# Side-chain edits in a minibinder against adenosylcobinamide kinase

The target is adenosylcobinamide kinase from Niallia.

Target sequence: MHFITGGSLHGKKSWALTFAKEQGFVNGKVIRLFDAKKIDIESDKEQSTDFYIMEGLEWMIKHRLQEESLEQTIVYMKTFVEELLQWERIEKNRCVFLIGSDITKGIVPIDKEDRMWRDATGLIFQQIVKKADRVDVIWYGLNERLK

Starting minibinder sequence: GITFRIYSDGDKFRLKAKEDGYPEQSRIISEQQLIRVLKFIIEEIKENEAWKNMRLEFDGGDVSEEIRRLIEEIYSLLQ

Computed backbone of the complex, before any changes:
């Protein structure tokens, strides 16, 4: 699993797509996590998909926090990440590129819900960093490898 | 809005990036890193509305032919 973070306008998706192709991945899908309430990776076994770009992780977290508790959101996101790791383990040469914007930079929100969103995103990103094989921060198309 | 300011700094470049609502960021980057940033900007202007009104200020003096072409392409796209 490859975790990619950085600012919202810093080119994380484009960098991940270019990097995936340079690594020899050929058949990818881009999934926008905010627009998806449920991702079914298990139905993809008839397709030759060798990588996913999954973007908007911070928005998926925000959506779930509006419908359930912080604790329920953390459990859901841990299960979601484990399902992605299982998909990678089914075949050699599979990769999920998991993309989340660093929403902790900038003016601190006054709204309690936005502060909870920032805190939840930070906690979940820390757990993803522990499970990922590689972590990069993107700054205007430039990567810095952290793991 | 997004504003980039680029200055020569010996054989390297200082890149200053300012986005609305965020502090200005500044890094010293290599010529190869600058090429990657300029290519990134070109792609974002073509595909992302947030980049179509960006401003690029270049005060770099003489640069390689590749950097010159990339800067010229950005200015052409911003018209």
């Amino acid at each position: 699993m490859h975790f990619i973070t950085g600012g919202s306008l810093h080119g994380k998706k484009s960098w991940a797509l270019t990097f995936a192709k340079e690594q020899g991945f050929v058949n990818g899908k881009v999934i926008r996590l905010f627009d998806a309430k449920k991702i079914d990776i298990e139905s993809d076994k008839e397709q030759s998909t060798d990588f996913y770009i999954m973007e908007g992780l911070e928005w998926m977290i925000k959506h779930r926090l509006q419908e359930e508790s912080l604790e329920q959101t953390i459990v859901y996101m841990k299960t979601f990440v484990e399902e992605l790791l299982q998909w990678e383990r089914i075949e050699k040469n599979r990769c999920v590129f998991l993309i989340g914007s660093d929403i902790t930079k900038g003016i601190v929100p006054i709204d309690k819900e936005d502060r909870m969103w920032r805190d939840a995103t930070g906690l979940i990103f820390q757990q993803i960093v522990k499970k990922a094989d590689r972590v990069d921060v993107i700054w205007y198309g430039l990567n810095e490898r952290l793991k | 809005g997004i504003t980039f300011r680029i200055y020569s700094d010996g054989d390297k470049f200082r890149l200053k990036a300012k986005e609305d609502g965020y502090p200005e960021q500044s890094r010293i980057i290599s010529e190869q890193q600058l090429i990657r940033v300029l290519k990134f900007i070109i792609e974002e202007i073509k595909e992302n509305e947030a980049w179509k009104n960006m401003r690029l200020e270049f005060d770099g003096g003489d640069v390689s032919e590749e950097i010159r072409r990339l800067i010229e392409e950005i200015y052409s796209l911003l018209q």

All structures and binding effects described here come from computed models of the complex, and none has been measured.

## Candidate 1: F40V

F40V, in the binder's first helix, is predicted to weaken binding greatly. The phenylalanine lies against target H10, G11, Y140 and G141, spanning two loops, whereas valine reaches only G141. Binder E19 also loses its packing against target Y140, and binder W51 its hydrogen bond to the target's L9 backbone. Valine is probably too short to bridge the loops. The starting design remains the parent.

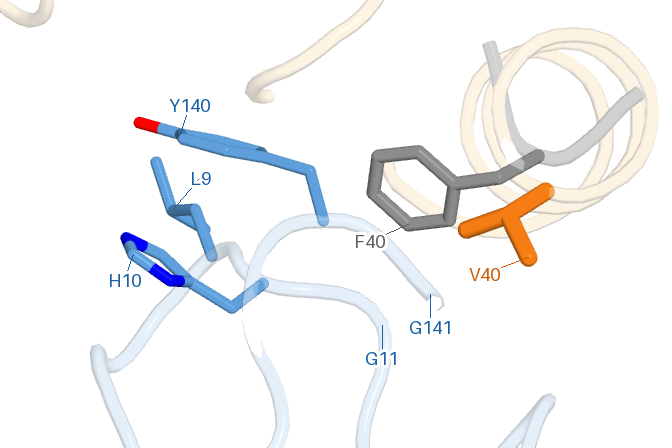
F40V, with the old side chain in gray, the new one in orange and target L9, H10, G11, Y140 and G141 in blue. The close-ups each come from a single predicted structure, whose polar contacts are dashed; the discussion ignores those that don't recur across predictions.

## Candidate 2: Y22E

The loop edit Y22E is predicted to improve binding. The tyrosine rests against target K105 and G106, while the glutamate finds no lasting partner, and binder W51 gives up its hydrogen bond to the target's L9 backbone. These losses do not explain the gain. Y22E is carried forward in the new parent.

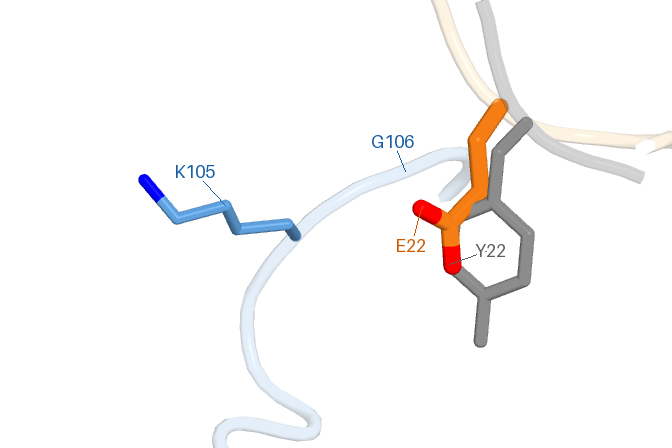
Y22E beside target K105 and G106.

## Candidate 3: F40Y

With F40Y, predicted affinity decreases sharply. Tyrosine keeps the ring's contacts and adds a hydrogen bond to the backbone of target L9. Around it, though, binder I2 moves from target L9 to Y140, binder A50 leaves L9, and binder W51 leaves Y140. Making room for the hydroxyl may cost more in neighboring packing than the new bond returns. The parent keeps F40.

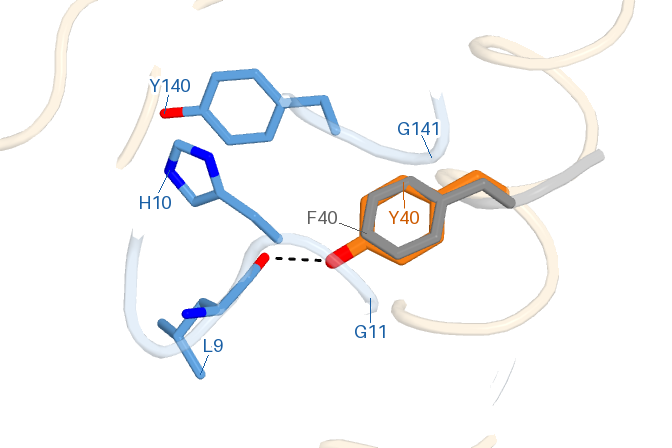
F40Y among target L9, H10, G11, Y140 and G141.

## Candidate 4: Q25W, R27V, V37I and W51L

Combining Q25W, R27V, V37I and W51L gives a candidate that ranks far worse. In the parent, Q25 and R27 on the third strand lie against target W139, with Q25 also hydrogen bonding to it. Binder V37, in the first helix, meets target L142, and the binder's loop residue W51 meets target Y140. The variant cannot be placed reliably on the target, so its contacts are unknown and no single edit can be blamed. All four are dropped.

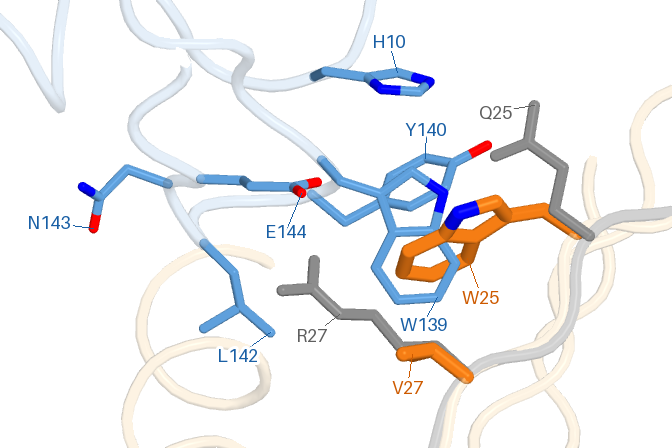
Q25W and R27V, with the variant laid onto the parent's pose, near target H10, W139, Y140 and L142.

## Candidate 5: F40V

F40V, now on the parent carrying E22, again has a strongly negative predicted effect. Valine touches target G11 and G141 but loses H10 and Y140, while binder A50 and W51 come away from target L9 and Y140, respectively. Binder E44 gains contact with target G11 and a hydrogen bond to target S14, apparently too little to replace the ring. The parent is unchanged.

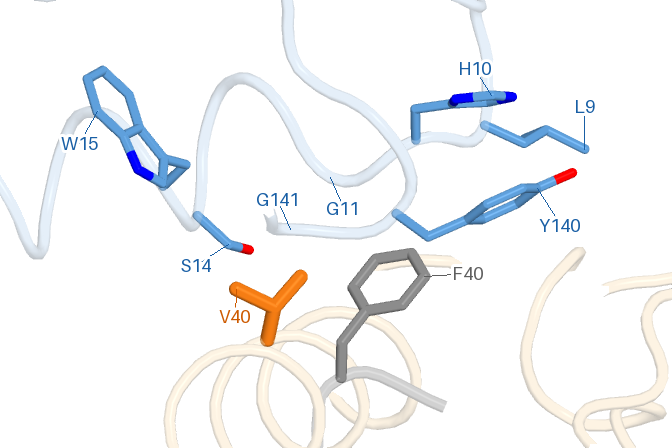
F40V with target H10, G11, S14, Y140 and G141.

## Candidate 6: L15S, R27E, G60A and S76A

Together, L15S, R27E, G60A and S76A are predicted to strengthen binding. On the second strand, serine gives up the leucine's contact with target W139. On the third, glutamate lies against W139 as arginine does but adds a hydrogen bond, plausibly accepted from the indole NH. Binder positions 60, in a loop, and 76, in the second helix, have no persistent target contact before or after.

The binder also shifts on the target. Its A17 loses packing against target Y140, and its E19 loses hydrogen bonds to target H10 and Y140. Its E22 now touches and hydrogen bonds to target W59, close to the like charge of target E58. The gain cannot be assigned to any one edit, and all four pass into the new parent.

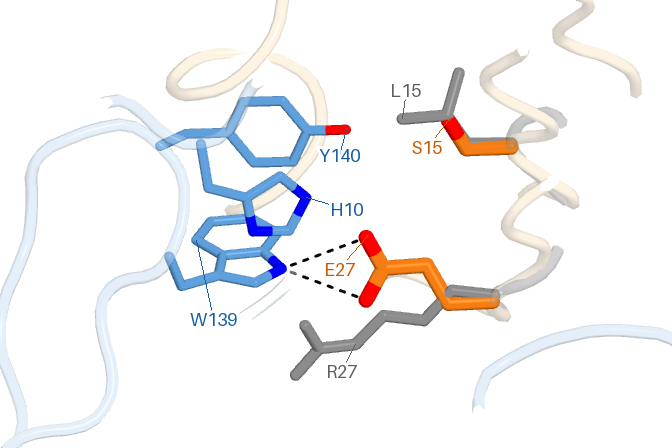
R27E and L15S, with the old binder laid onto the new pose, beside target H10, W139 and Y140.

## Candidate 7: F40L

F40L is predicted to impair binding severely. In the shifted parent, the phenylalanine still covers target H10, G11, Y140 and G141, but with leucine no dependable arrangement of the complex emerges. Hydrophobic character alone seems insufficient, perhaps because a flat ring fits against glycine backbones better than a branched chain does. The edit is discarded.

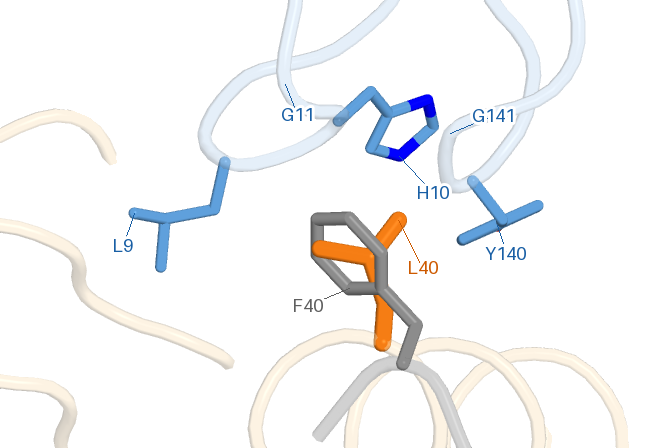
F40L near target L9, H10, G11, Y140 and G141.

## Candidate 8: Q25T

The third-strand edit Q25T ranks worse than the parent. Since the shift, the glutamine lies along target G7 and S8, hydrogen bonding to the S8 backbone and side chain and to target H10. Threonine holds none of these contacts. It is polar too, but probably too short to reach the loop, and Q25 stays.

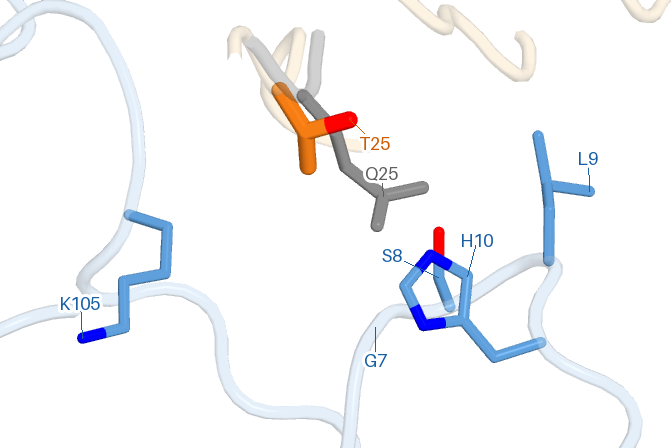
Q25T alongside target G7, S8, L9, H10 and K105.

## Candidate 9: A17M, Q25L, R36V and V37I

Predicted affinity decreases steeply with A17M, Q25L, R36V and V37I. On the second strand, methionine settles against target L9 and Y140, which alanine only grazes. Leucine at binder position 25 touches target G7, S8 and K105 but cannot make the glutamine's hydrogen bonds. In the first helix, V36 keeps target W139 but loses the arginine's contact with L142 and its bond to the Y140 backbone, while I37 meets target W139 and Y140 as valine does. Binder F4 also leaves Y140.

Lost hydrogen bonds may outweigh the added packing, although the edits cannot be separated here. None is kept.

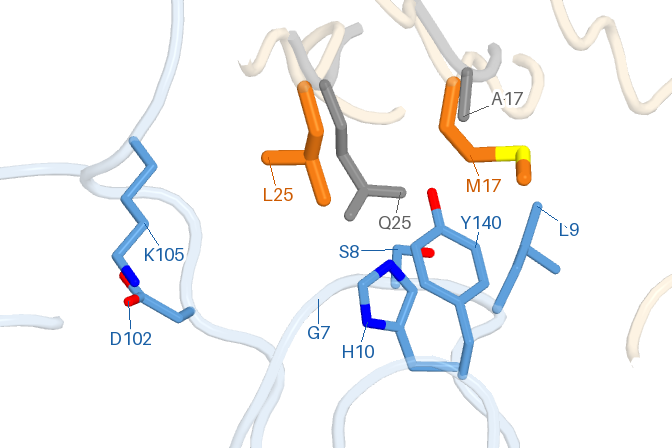
Q25L and A17M with target G7, S8, L9, H10, K105 and Y140.

## Candidate 10: T3V, Q25T, R36Q and D59N

The predicted effect of T3V, Q25T, R36Q and D59N is negative. Binder strand positions 3 and 59 have no regular target partner in either form. Glutamine at 36 preserves the arginine's packing with target W139 and L142 and its bond to the Y140 backbone. Threonine at 25 again lets go of target G7, S8 and H10, making it the likeliest cause, since it ranks worse alone on this parent. New contacts from binder F4 and F40 to target L9, and from binder E22 to target S8, do not compensate, so the parent stands.

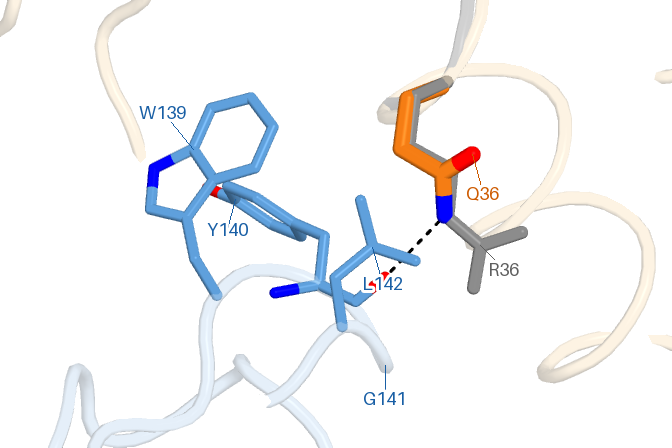
R36Q against target W139, Y140, G141 and L142.

## Candidate 11: E22Y

E22Y restores the starting residue and is predicted to improve binding. Tyrosine retains the packing and hydrogen bond with target W59, replaces the like-charge pairing at target E58 with a hydrogen bond, and lies against target S8, E58 and I103. Binder F4 gains target L9, while binder P23 and Q25 lose packing against target W117 and S8, respectively.

The contrast with candidate 2 probably reflects the shifted pose: this binder loop now faces a site that suits a neutral ring with a hydroxyl. This candidate becomes the parent.

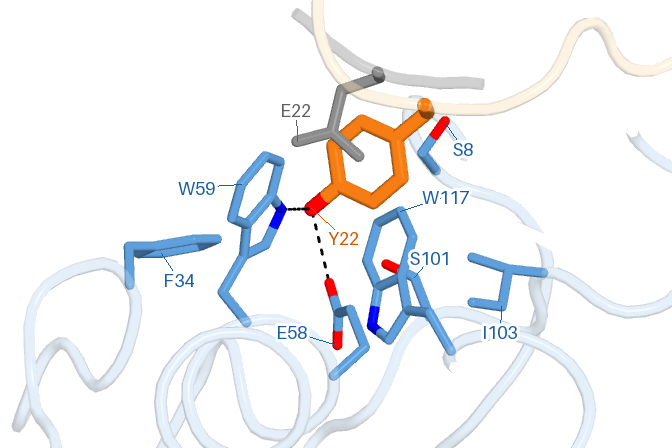
E22Y among target S8, E58, W59, I103 and W117.

## Candidate 12: W51F

W51F leaves predicted binding essentially unchanged. Phenylalanine in this binder loop leans on target L9 just as tryptophan does, and binder F40 gains contact with L9 too. The smaller ring appears sufficient for this hydrophobic contact, but offers no advantage, so W51 remains.

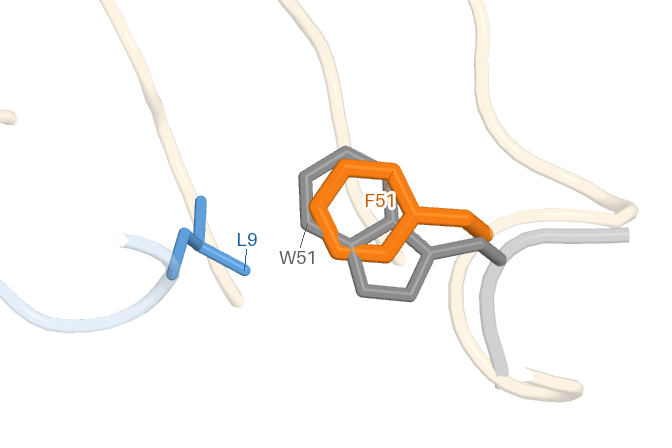
W51F next to target L9.

## Candidate 13: Y22K

Y22K is predicted to weaken binding. Lysine stays against target E58 and W59, forming a salt bridge to E58 and a hydrogen bond to target S101. However, it lacks the tyrosine's contacts with target S8 and I103 and its bond to W59. Binder P23 regains target W117, while binder Q25 regains packing with target S8 but loses its bonds to the S8 and H10 side chains. Complementary charge seems to be worth less here than the ring's fit, and Y22 is retained.

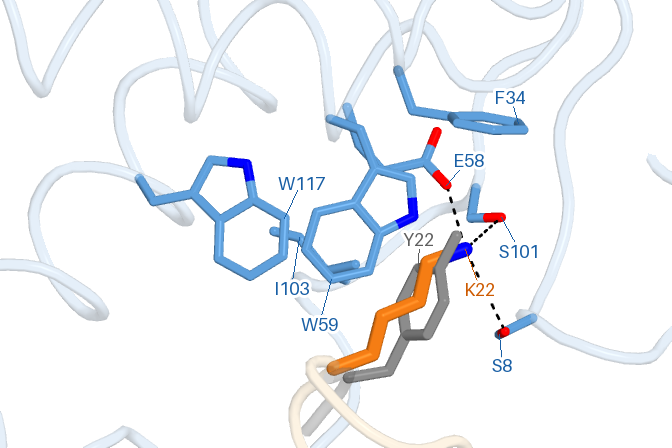
Y22K with target S8, E58, W59, S101 and I103.

## Candidate 14: P23F, E24Q, Q33I and F40I

The candidate carrying P23F, E24Q, Q33I and F40I ranks far worse. In the parent's loop, P23 meets target I103, and E24 just brushes target K105, G106 and I107. In its first helix, Q33 touches target W139, and F40 bridges the target's H10 and Y140 loops. The variant's placement is too uncertain to yield contacts. F40I is a natural suspect given the other edits at that position, but it is not isolated here. The set is dropped.

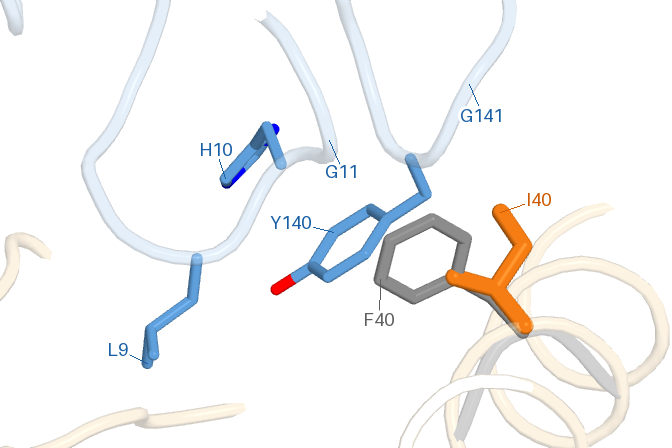
F40I, with the variant laid onto the parent's pose, near target H10, G11, Y140 and G141.

## Candidate 15: R36V

On its own, R36V ranks about level with the parent. Valine maintains contact with target W139 and L142 but loses the hydrogen bond to the Y140 backbone, and binder F40 picks up target L9. That bond therefore looks dispensable. R36V alone may not account for candidate 9, although the parent there differs. R36 stays.

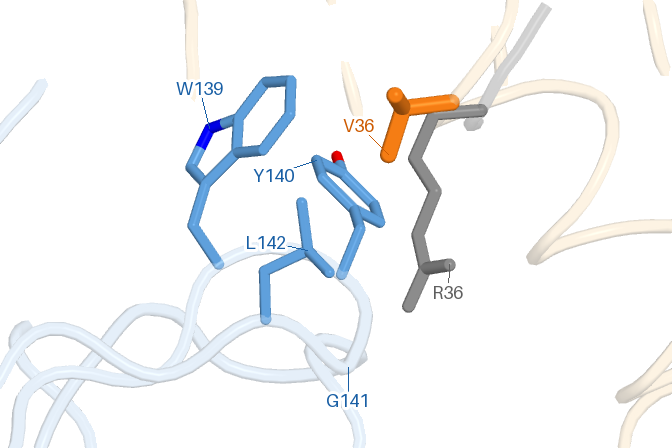
R36V beside target W139, Y140, G141 and L142.

## Candidate 16: Q25T

On the parent carrying Y22, Q25T makes no appreciable difference to predicted affinity. Threonine loses the glutamine's contact with target G7 and its hydrogen bonds to S8 and H10, and merely skims target G106. This parent differs from that of candidate 8 only at position 22, so the tyrosine may anchor the region well enough to make those bonds less important. The edit is not carried forward.

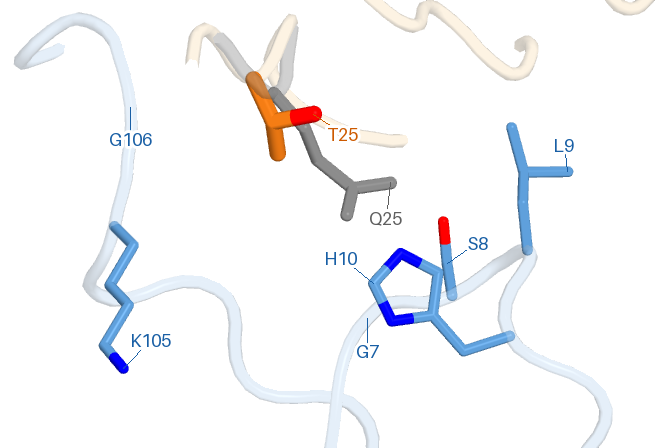
Q25T near target G7, S8, H10 and G106.

## Candidate 17: W51Y

The predicted effect of W51Y is neutral. Tyrosine takes over the tryptophan's contact with target L9, and binder F40 again gains L9. As with phenylalanine, an aromatic face seems to be enough at this loop position. The parent keeps W51.

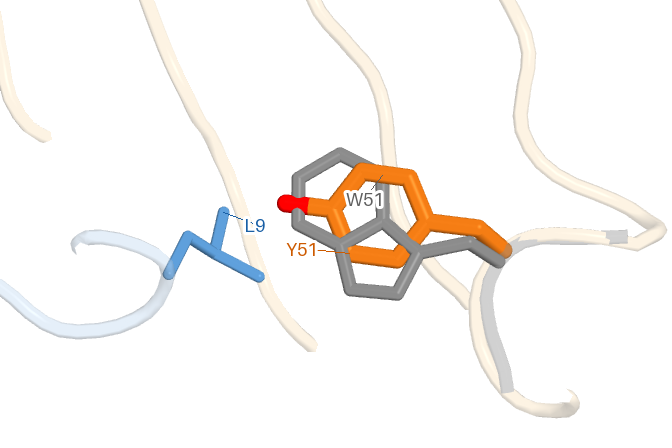
W51Y against target L9.

## The final design: L15S, R27E, G60A and S76A

The best design is candidate 11, which ranks far better than the start and has a confidently predicted interface. It carries L15S, R27E, G60A and S76A, with position 22 back at tyrosine.

Final sequence: GITFRIYSDGDKFRSKAKEDGYPEQSEIISEQQLIRVLKFIIEEIKENEAWKNMRLEFDAGDVSEEIRRLIEEIYALLQ

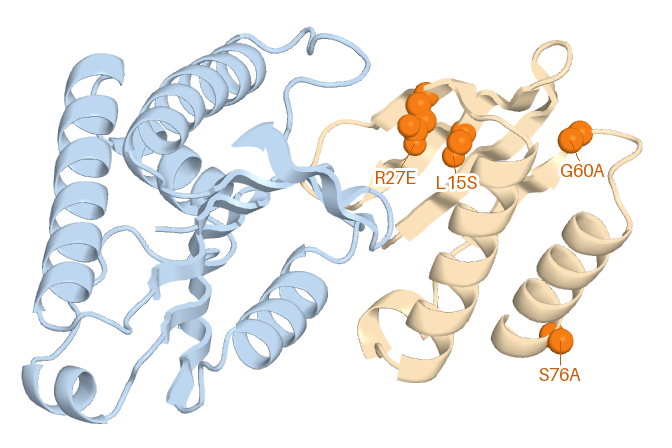
The whole final complex, with the target in pale blue, the binder in pale orange and the side chains that differ from the start as orange spheres.

## What this target wants from a binder

Above all, the predictions favor phenylalanine at binder position 40, across target H10, G11, Y140 and G141. In the final pose they also favor tyrosine at 22, combining packing and hydrogen bonds at target E58 and W59. Glutamine at 25 supplies a long polar reach to target S8 and H10, though threonine does about as well when Y22 is present.

Target L9 is covered by binder I2, F4, E19 and an aromatic residue at 51, where tryptophan, phenylalanine and tyrosine rank alike. Target W139 is met by binder E27, Q33, R36 and V37. Position 36 tolerates valine, while E27 is supported only as part of a set with S15, A60 and A76.

The predictions argue against aliphatic residues or tyrosine at binder position 40, and against glutamate or lysine at 22 once that loop faces target E58. They also disfavor each tested set that introduces several hydrophobic side chains into the interface at once. An added hydrogen bond or salt bridge is not expected to help if it costs the surrounding fit.